The starting design is a 94-residue minibinder that sets its third and fourth helices against the strands and adjoining loops of a DUF211 domain-containing protein from Halobacteria. All structures and outcomes described here are computed predictions that have not been verified by measurement.

Target sequence: MAPIRRLVLDVLKPHSPSTVEFAREVAASTGVAGVNTTLLETDREVQNLRIIAEGEDIDVDEVERRIGDLGGTVHSIDEVVAGERLVEYRDQPQDWSPS

Starting design: SDDELFARVERLADYVDNNDVSPQELFDFVAYAFNITINHPGKNRREIYLIGRRYYYRYAQLAKKDPALEGGLRELARLFDRARAAVREQERQQ

In silico complex, binder last:
Amino acid sequence: MAPIRRLVLDVLKPHSPSTVEFAREVAASTGVAGVNTTLLETDREVQNLRIIAEGEDIDVDEVERRIGDLGGTVHSIDEVVAGERLVEYRDQPQDWSPS
Amino acid sequence: SDDELFARVERLADYVDNNDVSPQELFDFVAYAFNITINHPGKNRREIYLIGRRYYYRYAQLAKKDPALEGGLRELARLFDRARAAVREQERQQ
Repeated sequence: MAPIRRLVLDVLKPHSPSTVEFAREVAASTGVAGVNTTLLETDREVQNLRIIAEGEDIDVDEVERRIGDLGGTVHSIDEVVAGERLVEYRDQPQDWSPS
Repeated sequence: SDDELFARVERLADYVDNNDVSPQELFDFVAYAFNITINHPGKNRREIYLIGRRYYYRYAQLAKKDPALEGGLRELARLFDRARAAVREQERQQ
């Protein structure tokens, strides 16, 4: 089964706990080597957070569970990188013609 | 009008906050707010969208505890994406 190397998550969270706590909790997940979190938007009750997790074999279910335990909701998974070879999204034209 | 739609969304949000609404009533409100966002450009479009997103988050919390709501959550997630795209498009043109 191919390992998951990178996840980009679109997350809605309550104001508490903080973005720092979300980052630490996701980073504690099995197979995660590093996390970047970005607060994209904030509203009276809800914050929109982008979470980027990287590692050699990420336990995706654990990542989602940890986010959920903090009151977060994973709205969508916007990017997944799987396999032993890292393949990165690039601007046109390489998206246009992968061969 | 845009102001009339916004006032109506705000009144319905107050109703949701002050009553024990069913999950179906919550679904209907979120869908309403997102559909207004999708279909009606105007100065309040982003605010209506943010209201929709706020109550979508509440619906998502209910769905964690009730698998019967998963289908509704997926439908609202699609409307959320469309509403967000509509807001971003309007803002890009301004």

Helix 3 supplies most of the interface. Its R53, Y56 and Y57 gather around target L12, while its R46, R53, R54 and R58 face the acidic target residues E41, D43 and E45. Further along, binder A60, Q61 and K64 meet the target around T73. From helix 4, F80 and D81 contact target H75, and R84 pairs with target D10. This design is the first reference, and a mutation is carried forward only if it improves on the reference.

## Trial 1: Y57->I

Against the target, the Y57->I form is predicted to perform far worse than the reference. The tyrosine lies against target L12, K13, P14 and V46 and hydrogen-bonds to the backbone of G71. Isoleucine retains only L12 and V46, and binder R58 loses its salt bridge to target E45. A short, branched side chain apparently cannot span this site.

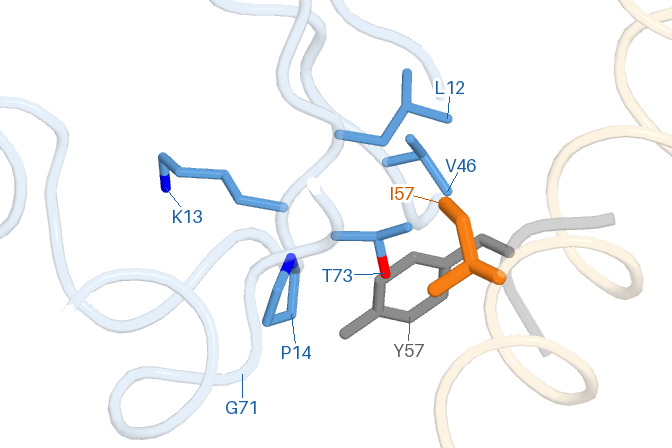
Y57->I, with the old side chain gray, the new one orange, and target residues including L12, P14, V46 and G71 blue. In every panel, a dashed line is a polar contact in that particular model; the discussion ignores those that don't recur across predictions.

## Trial 2: R84->I

The binder bearing R84->I is expected to stick to the target far less well than the reference. Arginine forms a salt bridge from helix 4 to target D10, whereas isoleucine finds no lasting partner, probably because it lacks both the charge and the reach.

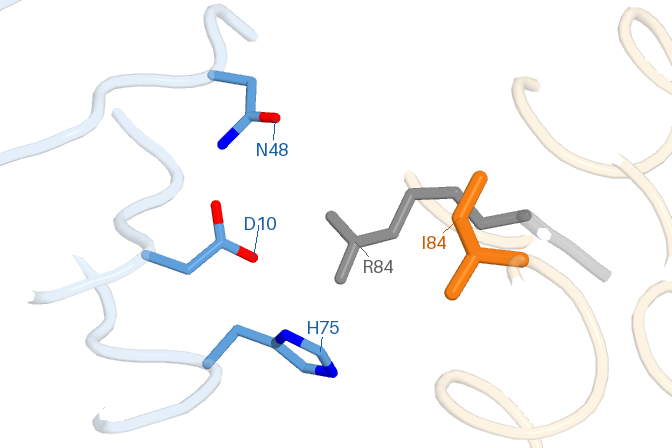
R84->I beside target D10, N48 and H75.

## Trial 3: R84->N

The computed effect of R84->N is strongly unfavorable. This variant cannot be placed reliably on the target, so its contacts are unknown. Together with the isoleucine result, it suggests that polarity alone cannot replace a long, positive partner for target D10.

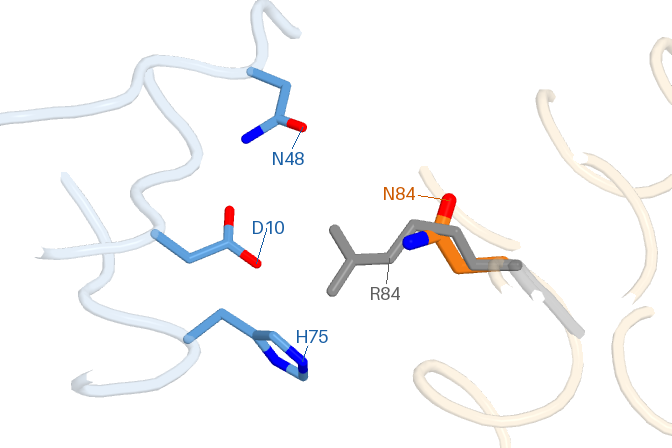
R84->N, overlaid on the reference pose, near target D10, N48 and H75.

## Trial 4: D17->W

In the prediction, the D17->W form performs worse than the reference. On helix 1, the aspartate only grazes target R44, and tryptophan makes similarly faint contact with target E45. These marginal contacts do not explain the decline.

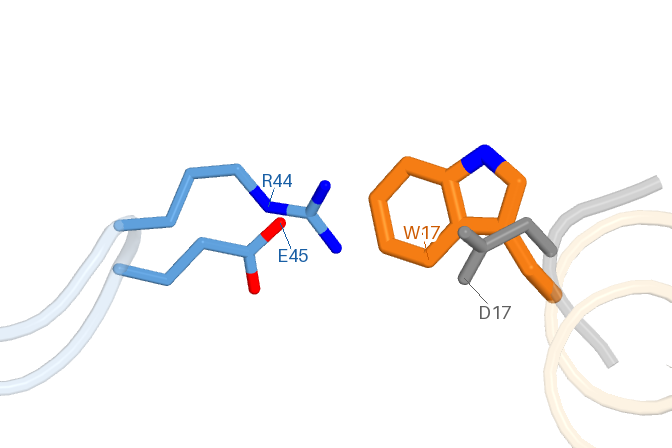
D17->W near target R44 and E45.

## Trial 5: R45->N

With R45->N, the binder is predicted to hold the target about as well as the reference. Although the position lies on helix 3, neither side chain engages the target consistently, which may explain the tolerance. The reference keeps R45.

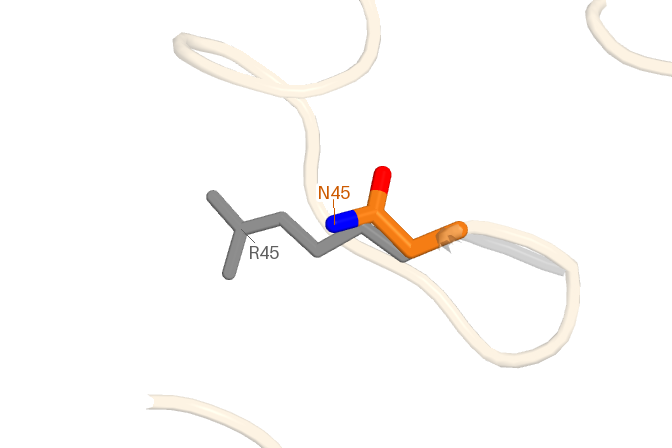
R45->N, with no target residue near enough to be drawn.

## Trial 6: R54->D

R54->D is modelled as unfavorable. The helix 3 arginine forms a salt bridge with target D43 and rests against R44 and E45 in the same loop, despite sharing the charge of R44. Aspartate still touches E45 but puts a negative charge near both target acids. The lost pairing is a likely cause, possibly compounded by repulsion.

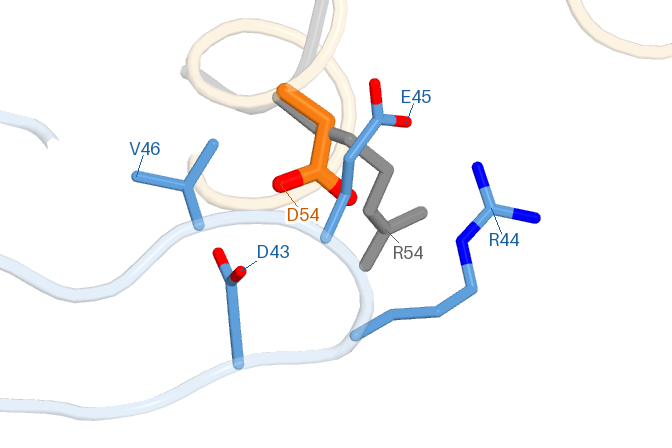
R54->D beside target D43, R44, E45 and V46.

## Trial 7: R58->K

Against the target, the R58->K form is expected to perform on a par with the reference. Lysine preserves the salt bridge from helix 3 to target E45 and avoids the close approach to target R44. Either positive residue seems adequate, and R58 stays.

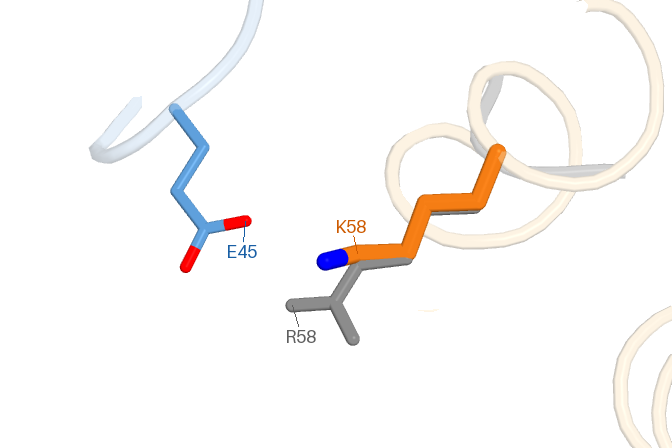
R58->K opposite target E45.

## Trial 8: F80->Y

The binder bearing F80->Y is predicted to stick to the target better than the reference. Both rings lie against target H75 from helix 4, and elsewhere binder R58 no longer sits near the like-charged target R44. The added hydroxyl may suit the polar surroundings, but it shows no new hydrogen bond, so the cause is uncertain. This variant becomes the reference.

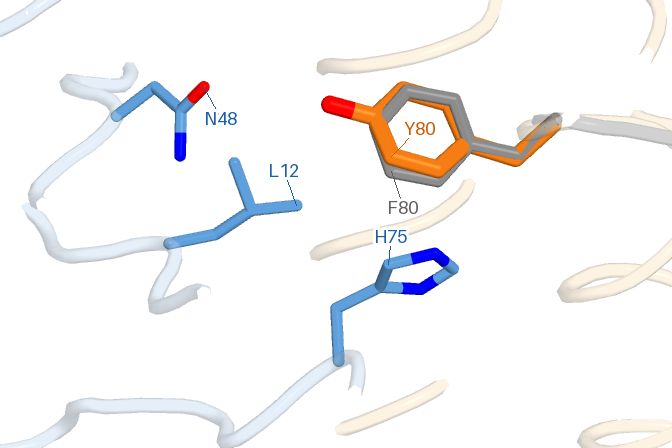
F80->Y among target L12, N48 and H75.

## Trial 9: R53->K

R53->K has essentially no computed effect. In the current reference, this helix 3 arginine touches target L12 and pairs with E41 and D43. Lysine keeps the E41 bridge and exchanges the other contacts for a hydrogen bond to target N48, while binder D17 gains a bridge to target R44. Gains and losses may cancel, and the mutation is not retained.

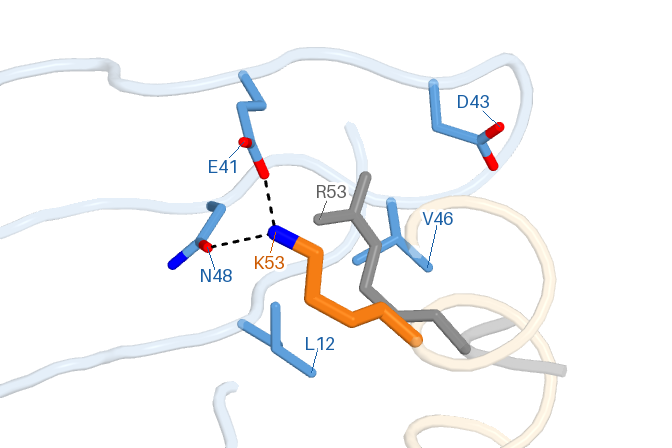
R53->K with target L12, E41, D43 and N48.

## Trial 10: Y56->Q

The Y56->Q form is modelled as performing far worse than the reference. From helix 3, tyrosine covers target L12 and H75 and hydrogen-bonds to the histidine, whereas glutamine only brushes them. New hydrogen bonds elsewhere, including one from binder Y80 to target D10, apparently cannot make up for the ring and its hydroxyl.

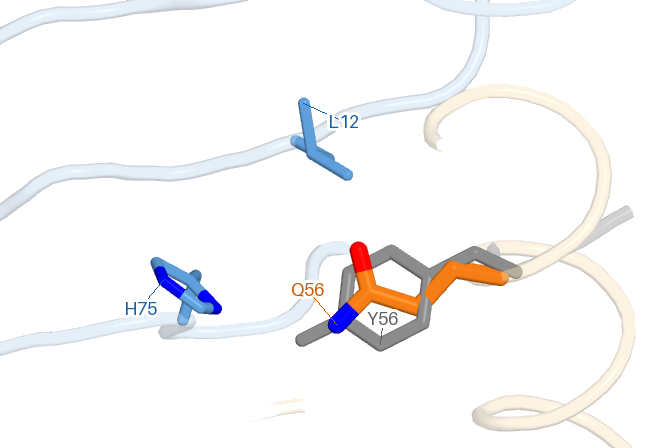
Y56->Q beside target L12 and H75.

## Trial 11: R54->N

Carrying R54->N, the binder is expected to hold the target less well than the reference. Arginine runs along target D43 through V46 and pairs with D43, while asparagine reaches only E45. Since neutral and acidic replacements both fall short, the loss of arginine's length and charge is a better shared explanation than repulsion.

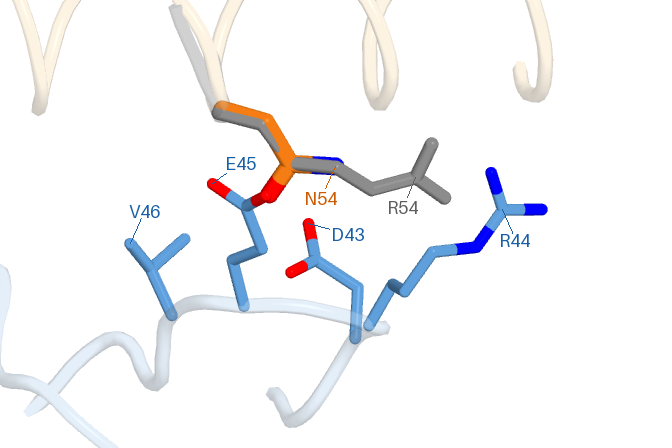
R54->N alongside target D43, R44, E45 and V46.

## Trial 12: A60->D

A60->D is predicted to be strongly unfavorable. Alanine on helix 3 sits against target T73, and aspartate keeps that contact while adding a hydrogen bond to it. However, binder Y56 loses its hold on target H75, and binder Y57 leaves target P14. A carboxylate is costly to strip of water, and here it may also unsettle the neighboring tyrosines.

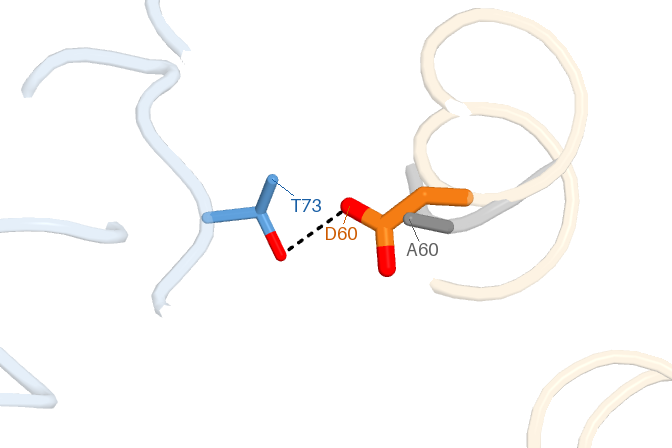
A60->D next to target T73.

## Trial 13: D81->S

Against the target, the D81->S form is computed to perform worse than the reference. Serine, like aspartate, hydrogen-bonds from helix 4 to target H75, but binder Y56 loses contact with that histidine. The aspartate may help hold H75 in a position that suits the tyrosine.

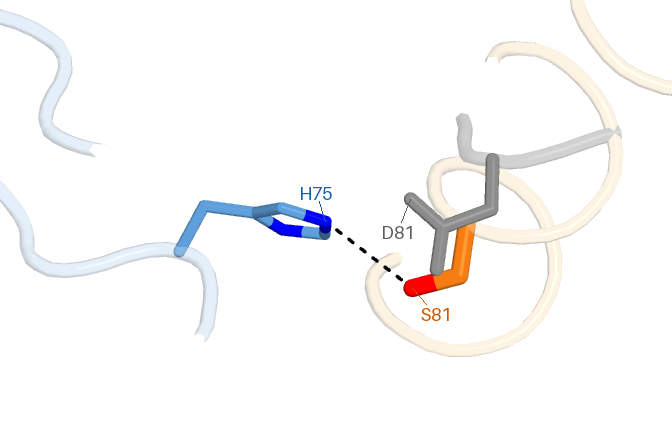
D81->S next to target H75.

## Trial 14: A60->Q

The binder bearing A60->Q is predicted to stick about as well as the reference. Glutamine keeps alanine's contact with target T73 and adds a hydrogen bond, while binder Q61 shifts its own bond from T73 to the backbone of target G71. Tolerance of this larger residue suggests that aspartate's difficulty is charge or shape rather than bulk. A60 remains.

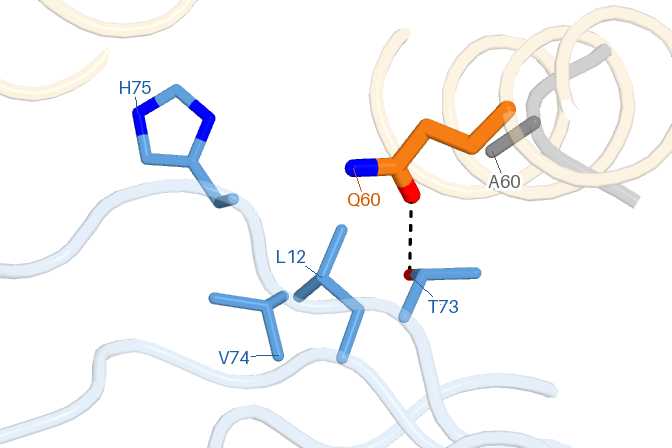
A60->Q near target L12, T73, V74 and H75.

## Trial 15: Y57->F

The modelled effect of Y57->F is unfavorable. Phenylalanine keeps the contacts with target L12, P14 and V46 and also touches K13 and T73, but cannot hydrogen-bond to the G71 backbone, which binder Q61 now engages. The decline is smaller than with isoleucine, suggesting that ring and hydroxyl both contribute.

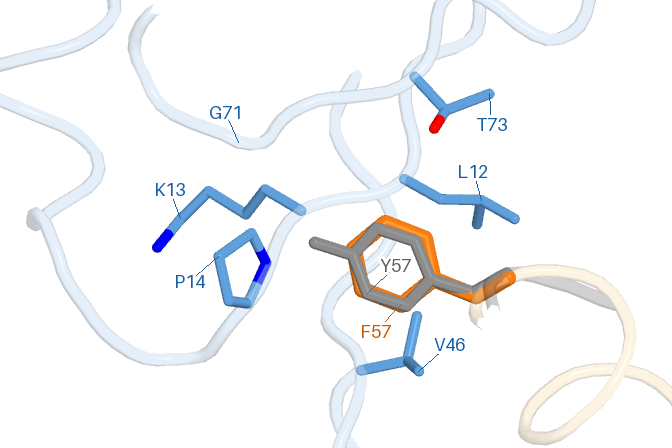
Y57->F among target L12, K13, P14, V46, G71 and T73.

## Trial 16: R53->M

Against the target, the R53->M form is predicted to perform better than the reference. Methionine gives up arginine's salt bridges to target E41 and D43 and settles against L12, E41 and V46, while binder R84 gains a hydrogen bond to target N48. A flexible, nonpolar chain plausibly suits the leucine and valine, and the target acids still have partners in binder R46 and R54. The mutation is retained.

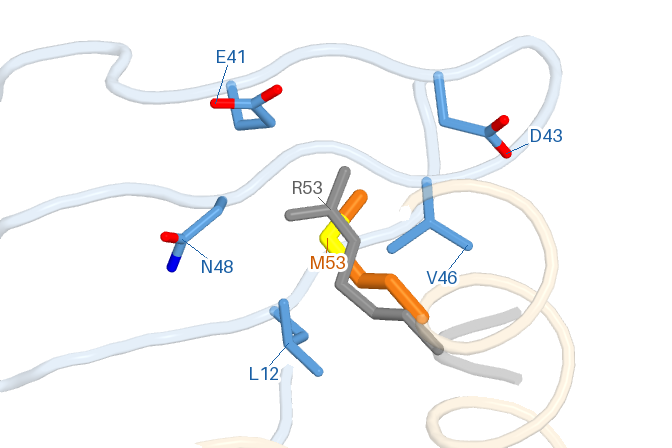
R53->M among target L12, E41, D43, V46 and N48.

## The final design and what the target favors

The best design combines R53->M/F80->Y. It is predicted to be far better than the starting design, and its interface is modelled with confidence.

Final sequence: SDDELFARVERLADYVDNNDVSPQELFDFVAYAFNITINHPGKNRREIYLIGMRYYYRYAQLAKKDPALEGGLRELARLYDRARAAVREQERQQ

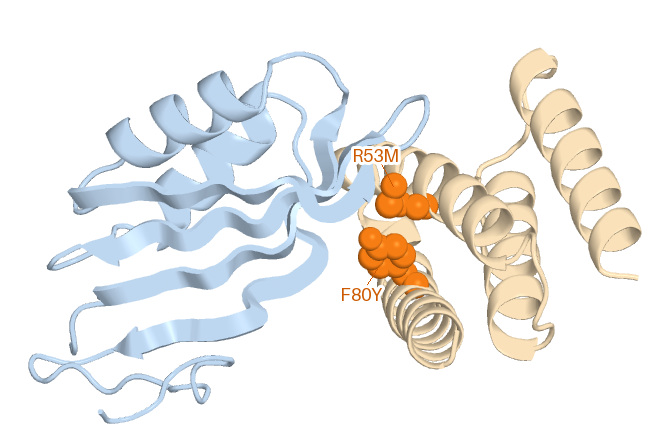
The final complex, with the target pale blue, the binder pale orange, and the side chains from R53->M/F80->Y as orange spheres.

The predictions favor an aromatic and nonpolar center over target L12, P14 and V46, formed by binder M53, Y56 and Y57, with the tyrosines also hydrogen-bonding to target H75 and the G71 backbone respectively. Around target H75, they prefer tyrosine to phenylalanine at binder position 80 and aspartate to serine at 81.

Flanking this center, they favor long, positive side chains: binder R84 for target D10, binder R54 for target D43, and either arginine or lysine at binder position 58 for target E45. Binder position 60 accepts alanine or glutamine. The changes predicted to be worth avoiding in the binder are loss of the ring at 56 or 57, loss of the hydroxyl at 57, short neutral residues at 54 or 84, aspartate at 54 or 60, and tryptophan at 17.